# A nanobody against UPF0235 protein BEN49_17060

The starting design was a nanobody (VHH) for which the prediction found no reliable placement on its target, the UPF0235 protein BEN49_17060 from Hymenobacter. All structures and effects on binding described here were computed, and none was measured in a laboratory.

Target sequence: MAILHLKAKPGSRTNQLLVGSGGAVTARLAAPAHDGQANAALQVLLAATFGLTKRDVTLLAGHTTPFKKVELAGLSDEDVVRVLAEL

Starting nanobody: EVQLVESGGGLVQPGRSLTLSCAASGFTFSSYIMGWYRQAPGKQRELVAAIYGGASLYADSVKGRFTISRDNAKNSIYLQMNSLRPEDTALYYCAAGESFGFFDYWGQGTQVTVSS

Here is the predicted structure of the unmutated complex.
């Protein structure tokens, strides 16, 4: 399994995962930041991006902050780099 | 003690090539994601390339010109920089982390200057 650190940007126009110029991974989310809606949208976005189910995407830290630590079950760290390289 | 030591920087003319090296010690090298970052004066540090196992990732500005590689037997990564441009001028840092998006260790940097 693999760990991904990212920054969530709720209230965006689209759901989109980006690798920025600083190597930071940003998830733009079309959901608002409250009541776990952004966290749920993040889970869906990451599952779709990495070819996983929602249950394979676990938020380990950052439930109430924009800085998220996420576990991706069934992938290696190498797999994560490979997927991010294609964005 | 963890150490990352960069080398291979210098002054080169546009269109030329350089190879940067980074020697690592003090951690289990094969279990870390390794990367090259750069920082030009007055700008934020930016990712140039990252590598883990057989997978690599590049900034759009360097794709097709730069190649990251890794030699686990020598605990080293390399950055082959071809077709250098003045905008590639920066202090280049080696970095290591246990997960992508979070790099724990940084070298001192090696300066690359591309100028006529």
């Amino acid at each position: 399994m693999a760990i991904l650190h990212l920054k969530a940007k709720p209230g965006s126009r689209t759901n989109q995962l980006l690798v920025g110029s600083g190597g930071a991974v940003t998830a733009r989310l079309a959901a608002p930041a409250h009541d776990g809606q952004a966290n749920a949208a993040l889970q869906v976005l990451l599952a779709a991006t990495f070819g996983l189910t929602k249950r394979d995407v676990t938020l380990l830290a950052g439930h109430t902050t924009p800085f998220k630590k996420v576990e991706l079950a069934g992938l290696s760290d190498e797999d994560v780099v490979r997927v991010l390289a294609e964005l | 003690e963890v150490q990352l030591v960069e080398s291979g920087g210098g002054l080169v003319q546009p269109g030329r090539s350089l190879t940067l090296s980074c020697a690592a010690s003090g951690f289990t090298f094969s279990s870390y994601i390794m990367g090259w970052y750069r920082q030009a004066p007055g700008k934020q540090r930016e990712l140039v390339a990252a590598i883990y196992g057989g997978a690599s990732l590049y900034a759009d500005s360097v794709k097709g010109r730069f190649t990251i590689s890794r030699d686990n037997a020598k605990n080293s990564i390399y950055l082959q920089m071809n077709s250098l441009r003045p905008e590639d001028t920066a202090l280049y840092y080696c970095a290591a982390g246990e997960s992508f998006g979070f790099f724990d260790y940084w070298g001192q940097g090696t300066q690359v200057t591309v100028s006529s």

Each trial altered the best design so far, called the template, and was compared with it. Residues are numbered sequentially along each chain, without an antibody numbering scheme.

## The CDR2 and CDR3 loops

Trial 1 put methionine in place of Ser56 in the binder's CDR2, and the ranking hardly moved. With either the small hydroxyl or the long, flexible side chain, the nanobody's position remained uncertain, and serine stayed.

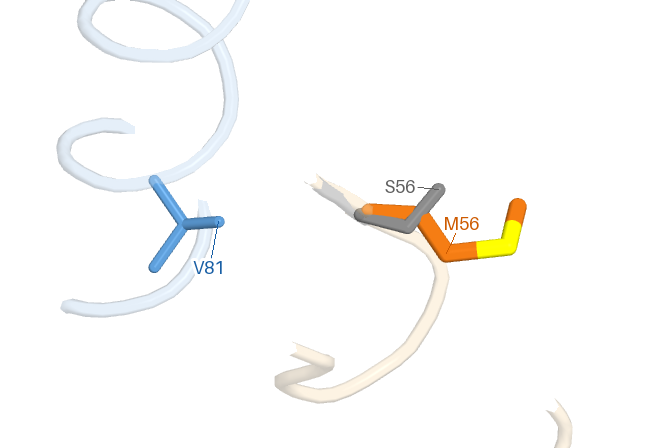
Methionine (orange) in place of the binder's Ser56 (gray), with the target's Val81 in blue. The close-ups each come from a single predicted structure, whose polar contacts are dashed; the text follows the consensus of the predictions, so the two can differ.

In trial 2, tryptophan in place of Phe100 in CDR3 came out ahead in the prediction and entered the template. The nanobody now had a defined position, with Trp100 against the target's Leu4, Gly23, Val81 and Leu84. It also made a backbone-to-backbone hydrogen bond with target His5 and a hydrogen bond to the backbone of Gly23. The larger ring probably filled this mostly nonpolar site better, while supplying an NH donor that phenylalanine lacks.

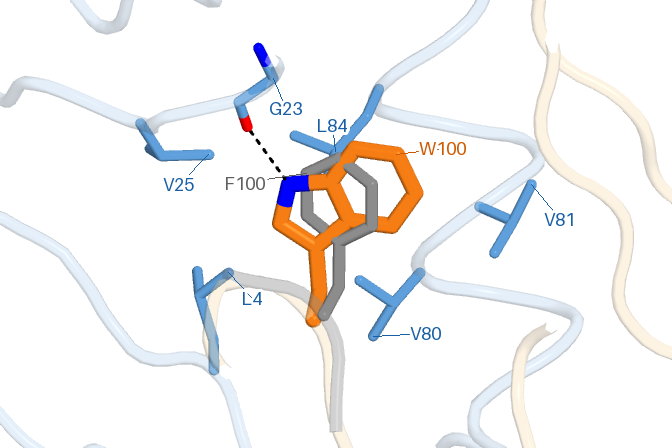
Tryptophan in place of Phe100, with target Leu4, Gly23, Val25, Val80, Val81 and Leu84.

## Around CDR2 and the target helix

Trial 3, with leucine in place of Tyr52 and isoleucine in place of Ala55, ranked worse. Leu52 kept tyrosine's contacts with target Asp77 and Glu78 and added Val81, while Ile55 retained Val81 and Arg82 but lost Glu78. The binder's Gly54 also lost its backbone hydrogen bond to Glu78, and Trp100 its contact with Val81. Although framework Glu46 gained target Ser21, the branched side chains may have disturbed the fit along the helix.

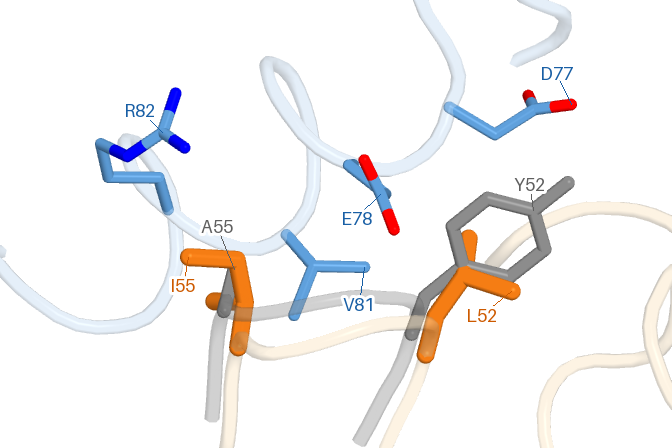
Leucine in place of Tyr52 and isoleucine in place of Ala55, with target Asp77, Glu78, Val81 and Arg82.

Isoleucine in place of Ser56 and valine in place of Leu57, in trial 4, were predicted to be severely damaging. Leu57 had rested on target Leu84 and Ala85, while Ser56 only grazed Val81 and Ala85. Afterwards the nanobody could not be placed reliably. Valine may have been too short, or isoleucine too bulky.

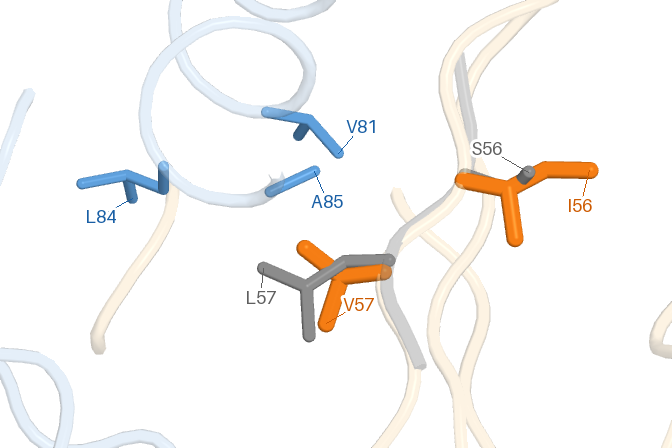
Isoleucine in place of Ser56 and valine in place of Leu57, with target Val81, Leu84 and Ala85.

Trial 5 combined lysine in place of Gly53 with leucine in place of Phe102 in CDR3, and ranked about level, leaving the template unchanged. Lys53 lay against target Glu78, which glycine had scarcely reached, and Leu102 preserved the contact with target His5. Binder Glu46 again met Ser21, but the added contacts brought no predicted advantage.

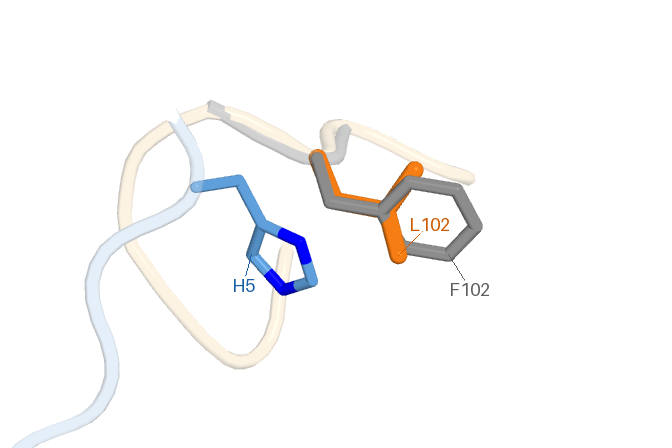
Leucine in place of Phe102, with target His5.

With phenylalanine in place of Tyr52 and valine in place of Ala55, trial 6 came out behind in the prediction. Position 52 still met target Asp77 and Glu78, and position 55 still met Glu78, Val81 and Arg82, so the contacts did not explain the decline. As in trial 3, a branched residue at 55 may have crowded the helix.

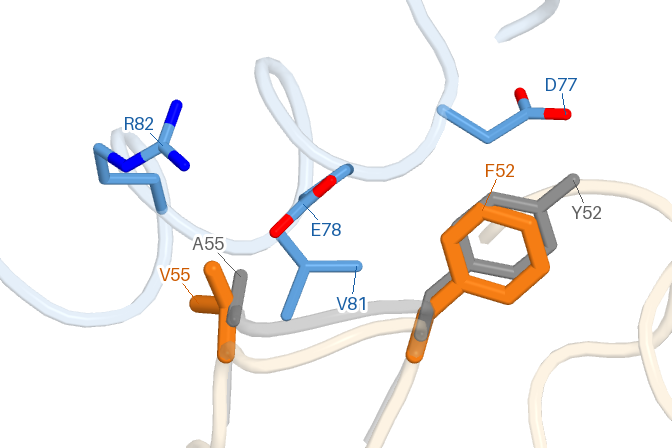
Phenylalanine in place of Tyr52 and valine in place of Ala55, with target Asp77, Glu78, Val81 and Arg82.

Trial 7 introduced histidine in place of Tyr52 and alanine in place of Ser56. The pair was expected to enhance affinity greatly and was carried forward. His52 stayed on target Asp77 and Glu78, Ala56 brushed Val81 and Ala85 as serine had, and Ile33 in CDR1 gained Val81. Perhaps a smaller ring suited the acidic pair, or a methyl group suited the nonpolar helix face, but neither substitution was tested alone.

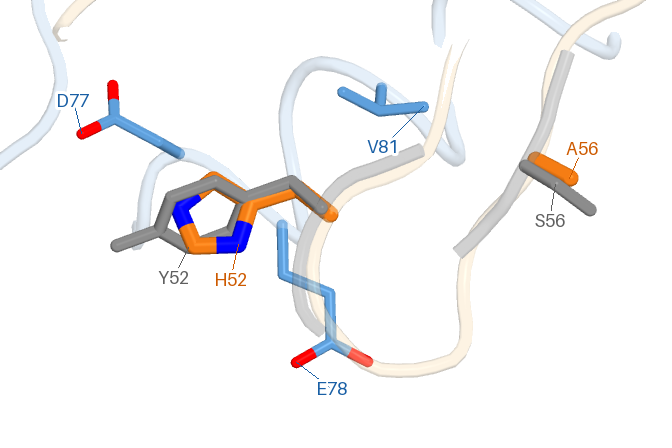
Histidine in place of Tyr52 and alanine in place of Ser56, with target Asp77, Glu78 and Val81.

In trial 8, phenylalanine in place of His52 and serine in place of Gly53 were predicted to be tolerated, without a gain, and were not kept. Phe52 held the same acidic pair, and Ser53 pressed against and hydrogen-bonded to target Glu78. Binder Ile33 moved from Val81 to Asp77. A hydrogen bond to a surface carboxylate may add little, since water can supply one too.

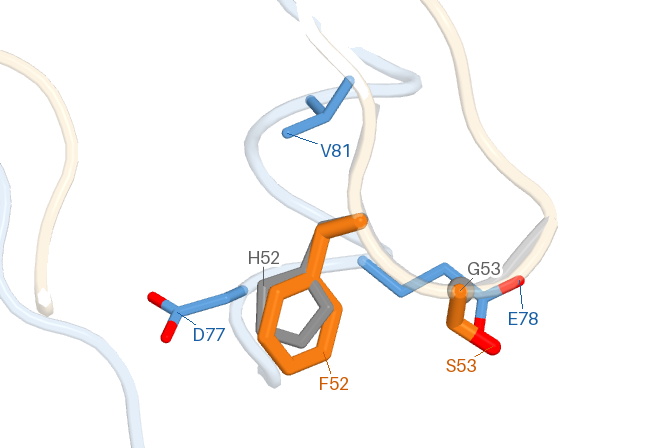
Phenylalanine in place of His52 and serine in place of Gly53, with target Asp77, Glu78 and Val81.

## The aromatic residues of CDR3 and the neighbouring loops

Trial 9 paired phenylalanine in place of His52 with tryptophan in place of Phe103; it ranked better and became the template. Position 52 kept target Asp77 and Glu78, and neither residue at 103 touched the target consistently. Binder Ile33 again traded Val81 for Asp77, while Leu47 and Trp100 lost packing against target Gly22 and Gly23, respectively. These contacts did not account for the gain. Comparison with trial 8 suggested an indirect effect of Trp103, without isolating it.

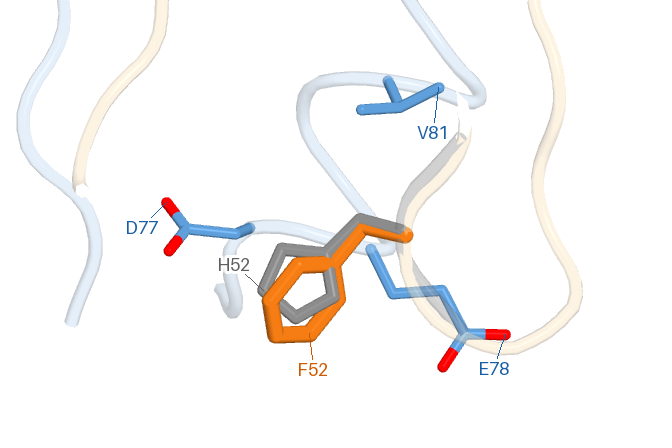
Phenylalanine in place of His52, with target Asp77, Glu78 and Val81.

Phenylalanine in place of Ile33 and leucine in place of Trp100 left trial 10 far behind in the prediction. Phe33 kept target Asp77 and added Val81, and binder Leu57 exchanged Leu84 for Val81. Leu100 merely skimmed His5 and Leu84. The loss of tryptophan's packing and hydrogen bonds was the likelier cause, though Phe33 may have contributed.

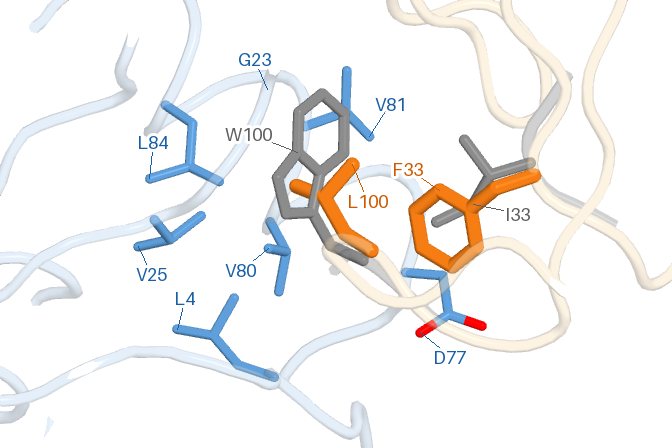
Phenylalanine in place of Ile33 and leucine in place of Trp100, with target residues including Leu4, Gly23, Asp77, Val81 and Leu84.

Trial 11 put glycine in place of Ala55 and phenylalanine in place of Trp100, and was expected to reduce affinity sharply. Ala55 had fitted against the target helix and Trp100 between helix and strands, but the variant had no dependable binding position. This echoed the earlier designs carrying Phe100, although glycine could also have loosened CDR2.

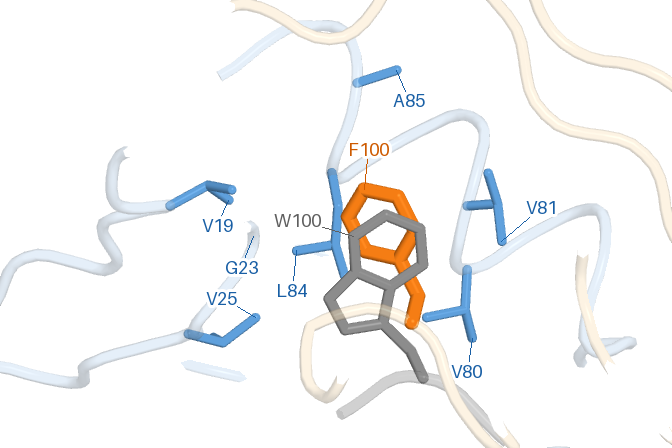
Phenylalanine in place of Trp100, with target residues including Gly23, Val25, Val81 and Leu84.

## The target helix and the His5 strand

Serine in place of Gly54 and arginine in place of Glu98 made little difference to the ranking in trial 12, and the template stood. Ser54 kept the backbone hydrogen bond to target Glu78 and added one from its hydroxyl, while binder Trp100 gained a backbone hydrogen bond to His5. Arg98, like glutamate, hardly reached target Asp77, which may explain why reversing the charge achieved so little.

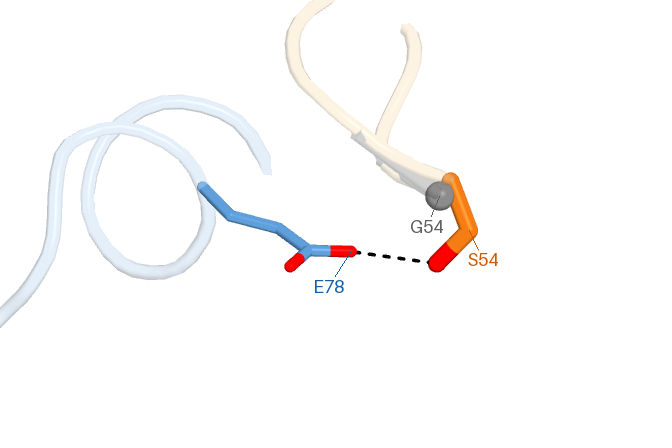
Serine in place of Gly54, with target Glu78.

Trial 13, with tyrosine in place of Phe52 and asparagine in place of Phe102, ranked worse. Position 52 remained on target Asp77 and Glu78, and 102 on His5, so the contacts offered no explanation. Tyrosine's hydroxyl may have been awkward to accommodate, consistent with trial 7.

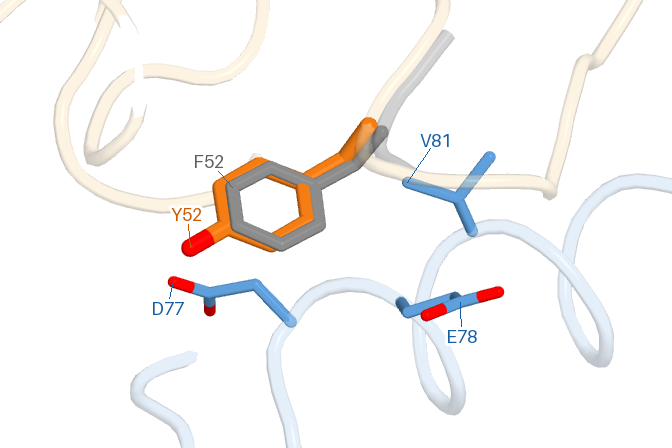
Tyrosine in place of Phe52, with target Asp77, Glu78 and Val81.

In trial 14, alanine in place of Gly54 and asparagine in place of Leu57 were predicted to be highly damaging. Ala54 preserved the backbone hydrogen bond to target Glu78, and binder Ile33 gained Val81, but Asn57 lost Leu84 and kept only Ala85. A polar amide probably suited this hydrophobic patch poorly. Together with trial 4, this suggested that leucine's reach and nonpolar character both mattered.

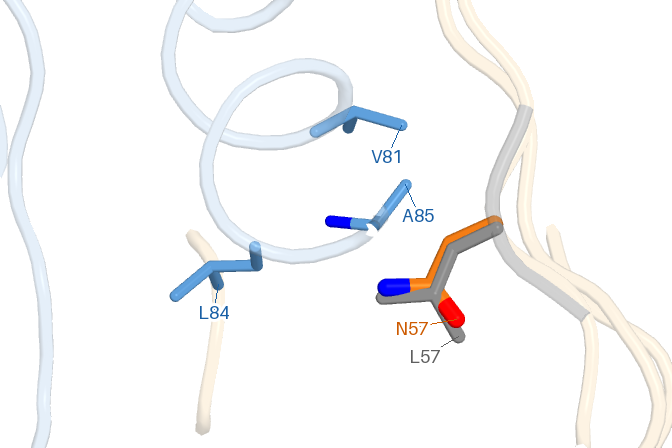
Asparagine in place of Leu57, with target Val81, Leu84 and Ala85.

Trial 15 brought leucine in place of Gly53 and tyrosine in place of Phe102, and ranked far worse. Leu53 made fuller contact with target Glu78, Tyr102 stayed on His5, and binder Leu47 regained Gly22. The contacts left the cause unclear. Leucine may have shielded the carboxylate from water without offering a polar partner, as lysine and serine could.

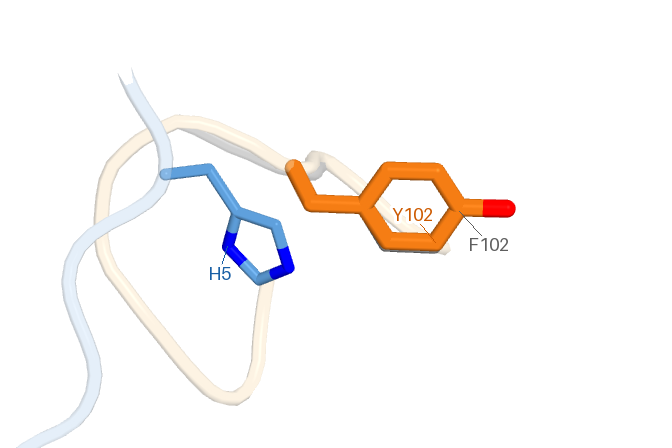
Tyrosine in place of Phe102, with target His5.

With serine in place of Gly54 and asparagine in place of Phe102, trial 16 came out about even in the prediction and was not carried forward. Ser54 again added a hydrogen bond to target Glu78, and Asn102 maintained the contact with His5. Position 102 therefore seemed not to need a ring, making Tyr52 the likelier liability in trial 13.

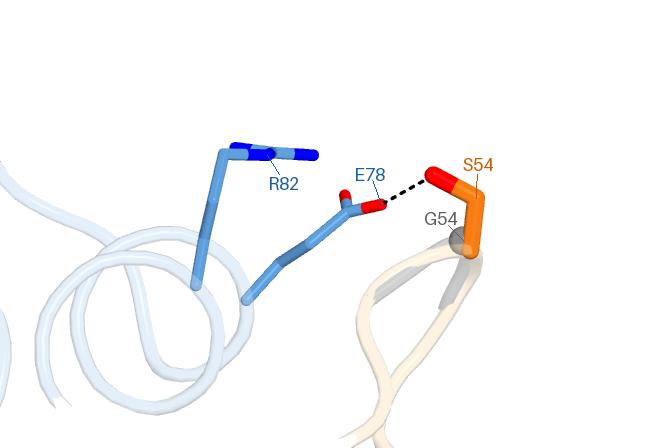
Serine in place of Gly54, with target Glu78 and Arg82.

## The whole interface

The best design was that of trial 9, which ranked far better than the start and had a confidently predicted interface. It carried phenylalanine in place of Tyr52, alanine in place of Ser56, and tryptophan in place of both Phe100 and Phe103.

Final nanobody: EVQLVESGGGLVQPGRSLTLSCAASGFTFSSYIMGWYRQAPGKQRELVAAIFGGAALYADSVKGRFTISRDNAKNSIYLQMNSLRPEDTALYYCAAGESWGFWDYWGQGTQVTVSS

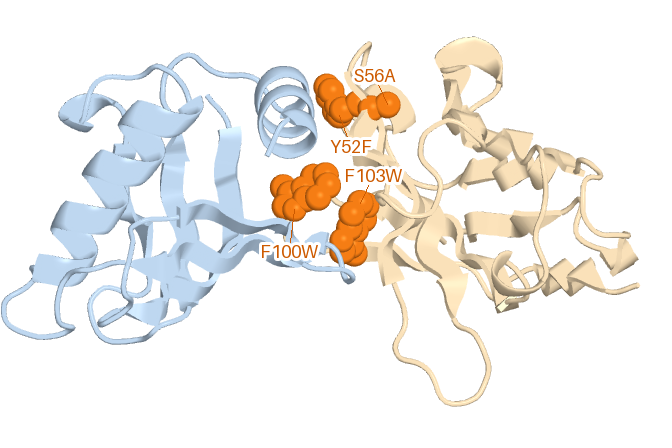
The final complex, with the target in pale blue, the binder in pale orange and side chains differing from the start as orange spheres.

Above all, the predictions favored tryptophan at binder position 100, where it packed against target Leu4, Val81 and Leu84 and hydrogen-bonded to His5 and Gly23. Around it, binder Ser99 engaged target Ile3 and His5, Ile33 met Asp77, and framework Tyr37, Glu46 and Leu47 held the target segment from Ser21 to Gly23.

The other preferences rested mainly on paired substitutions and were less certain. Along the helix, the predictions favored a binder with leucine at 57, alanine at 55 and 56, and phenylalanine or histidine at 52. Glycine or serine served at 54, where the backbone bonded to target Glu78. Phenylalanine, leucine or asparagine was acceptable at 102, and tryptophan at 103 possibly helped indirectly. Extra polar contacts with Glu78 brought no evident gain. The predictions disfavored designs with a smaller residue at 100, a shorter or polar one at 57, a branched one at 55, tyrosine at 52, or leucine at 53 together with tyrosine at 102.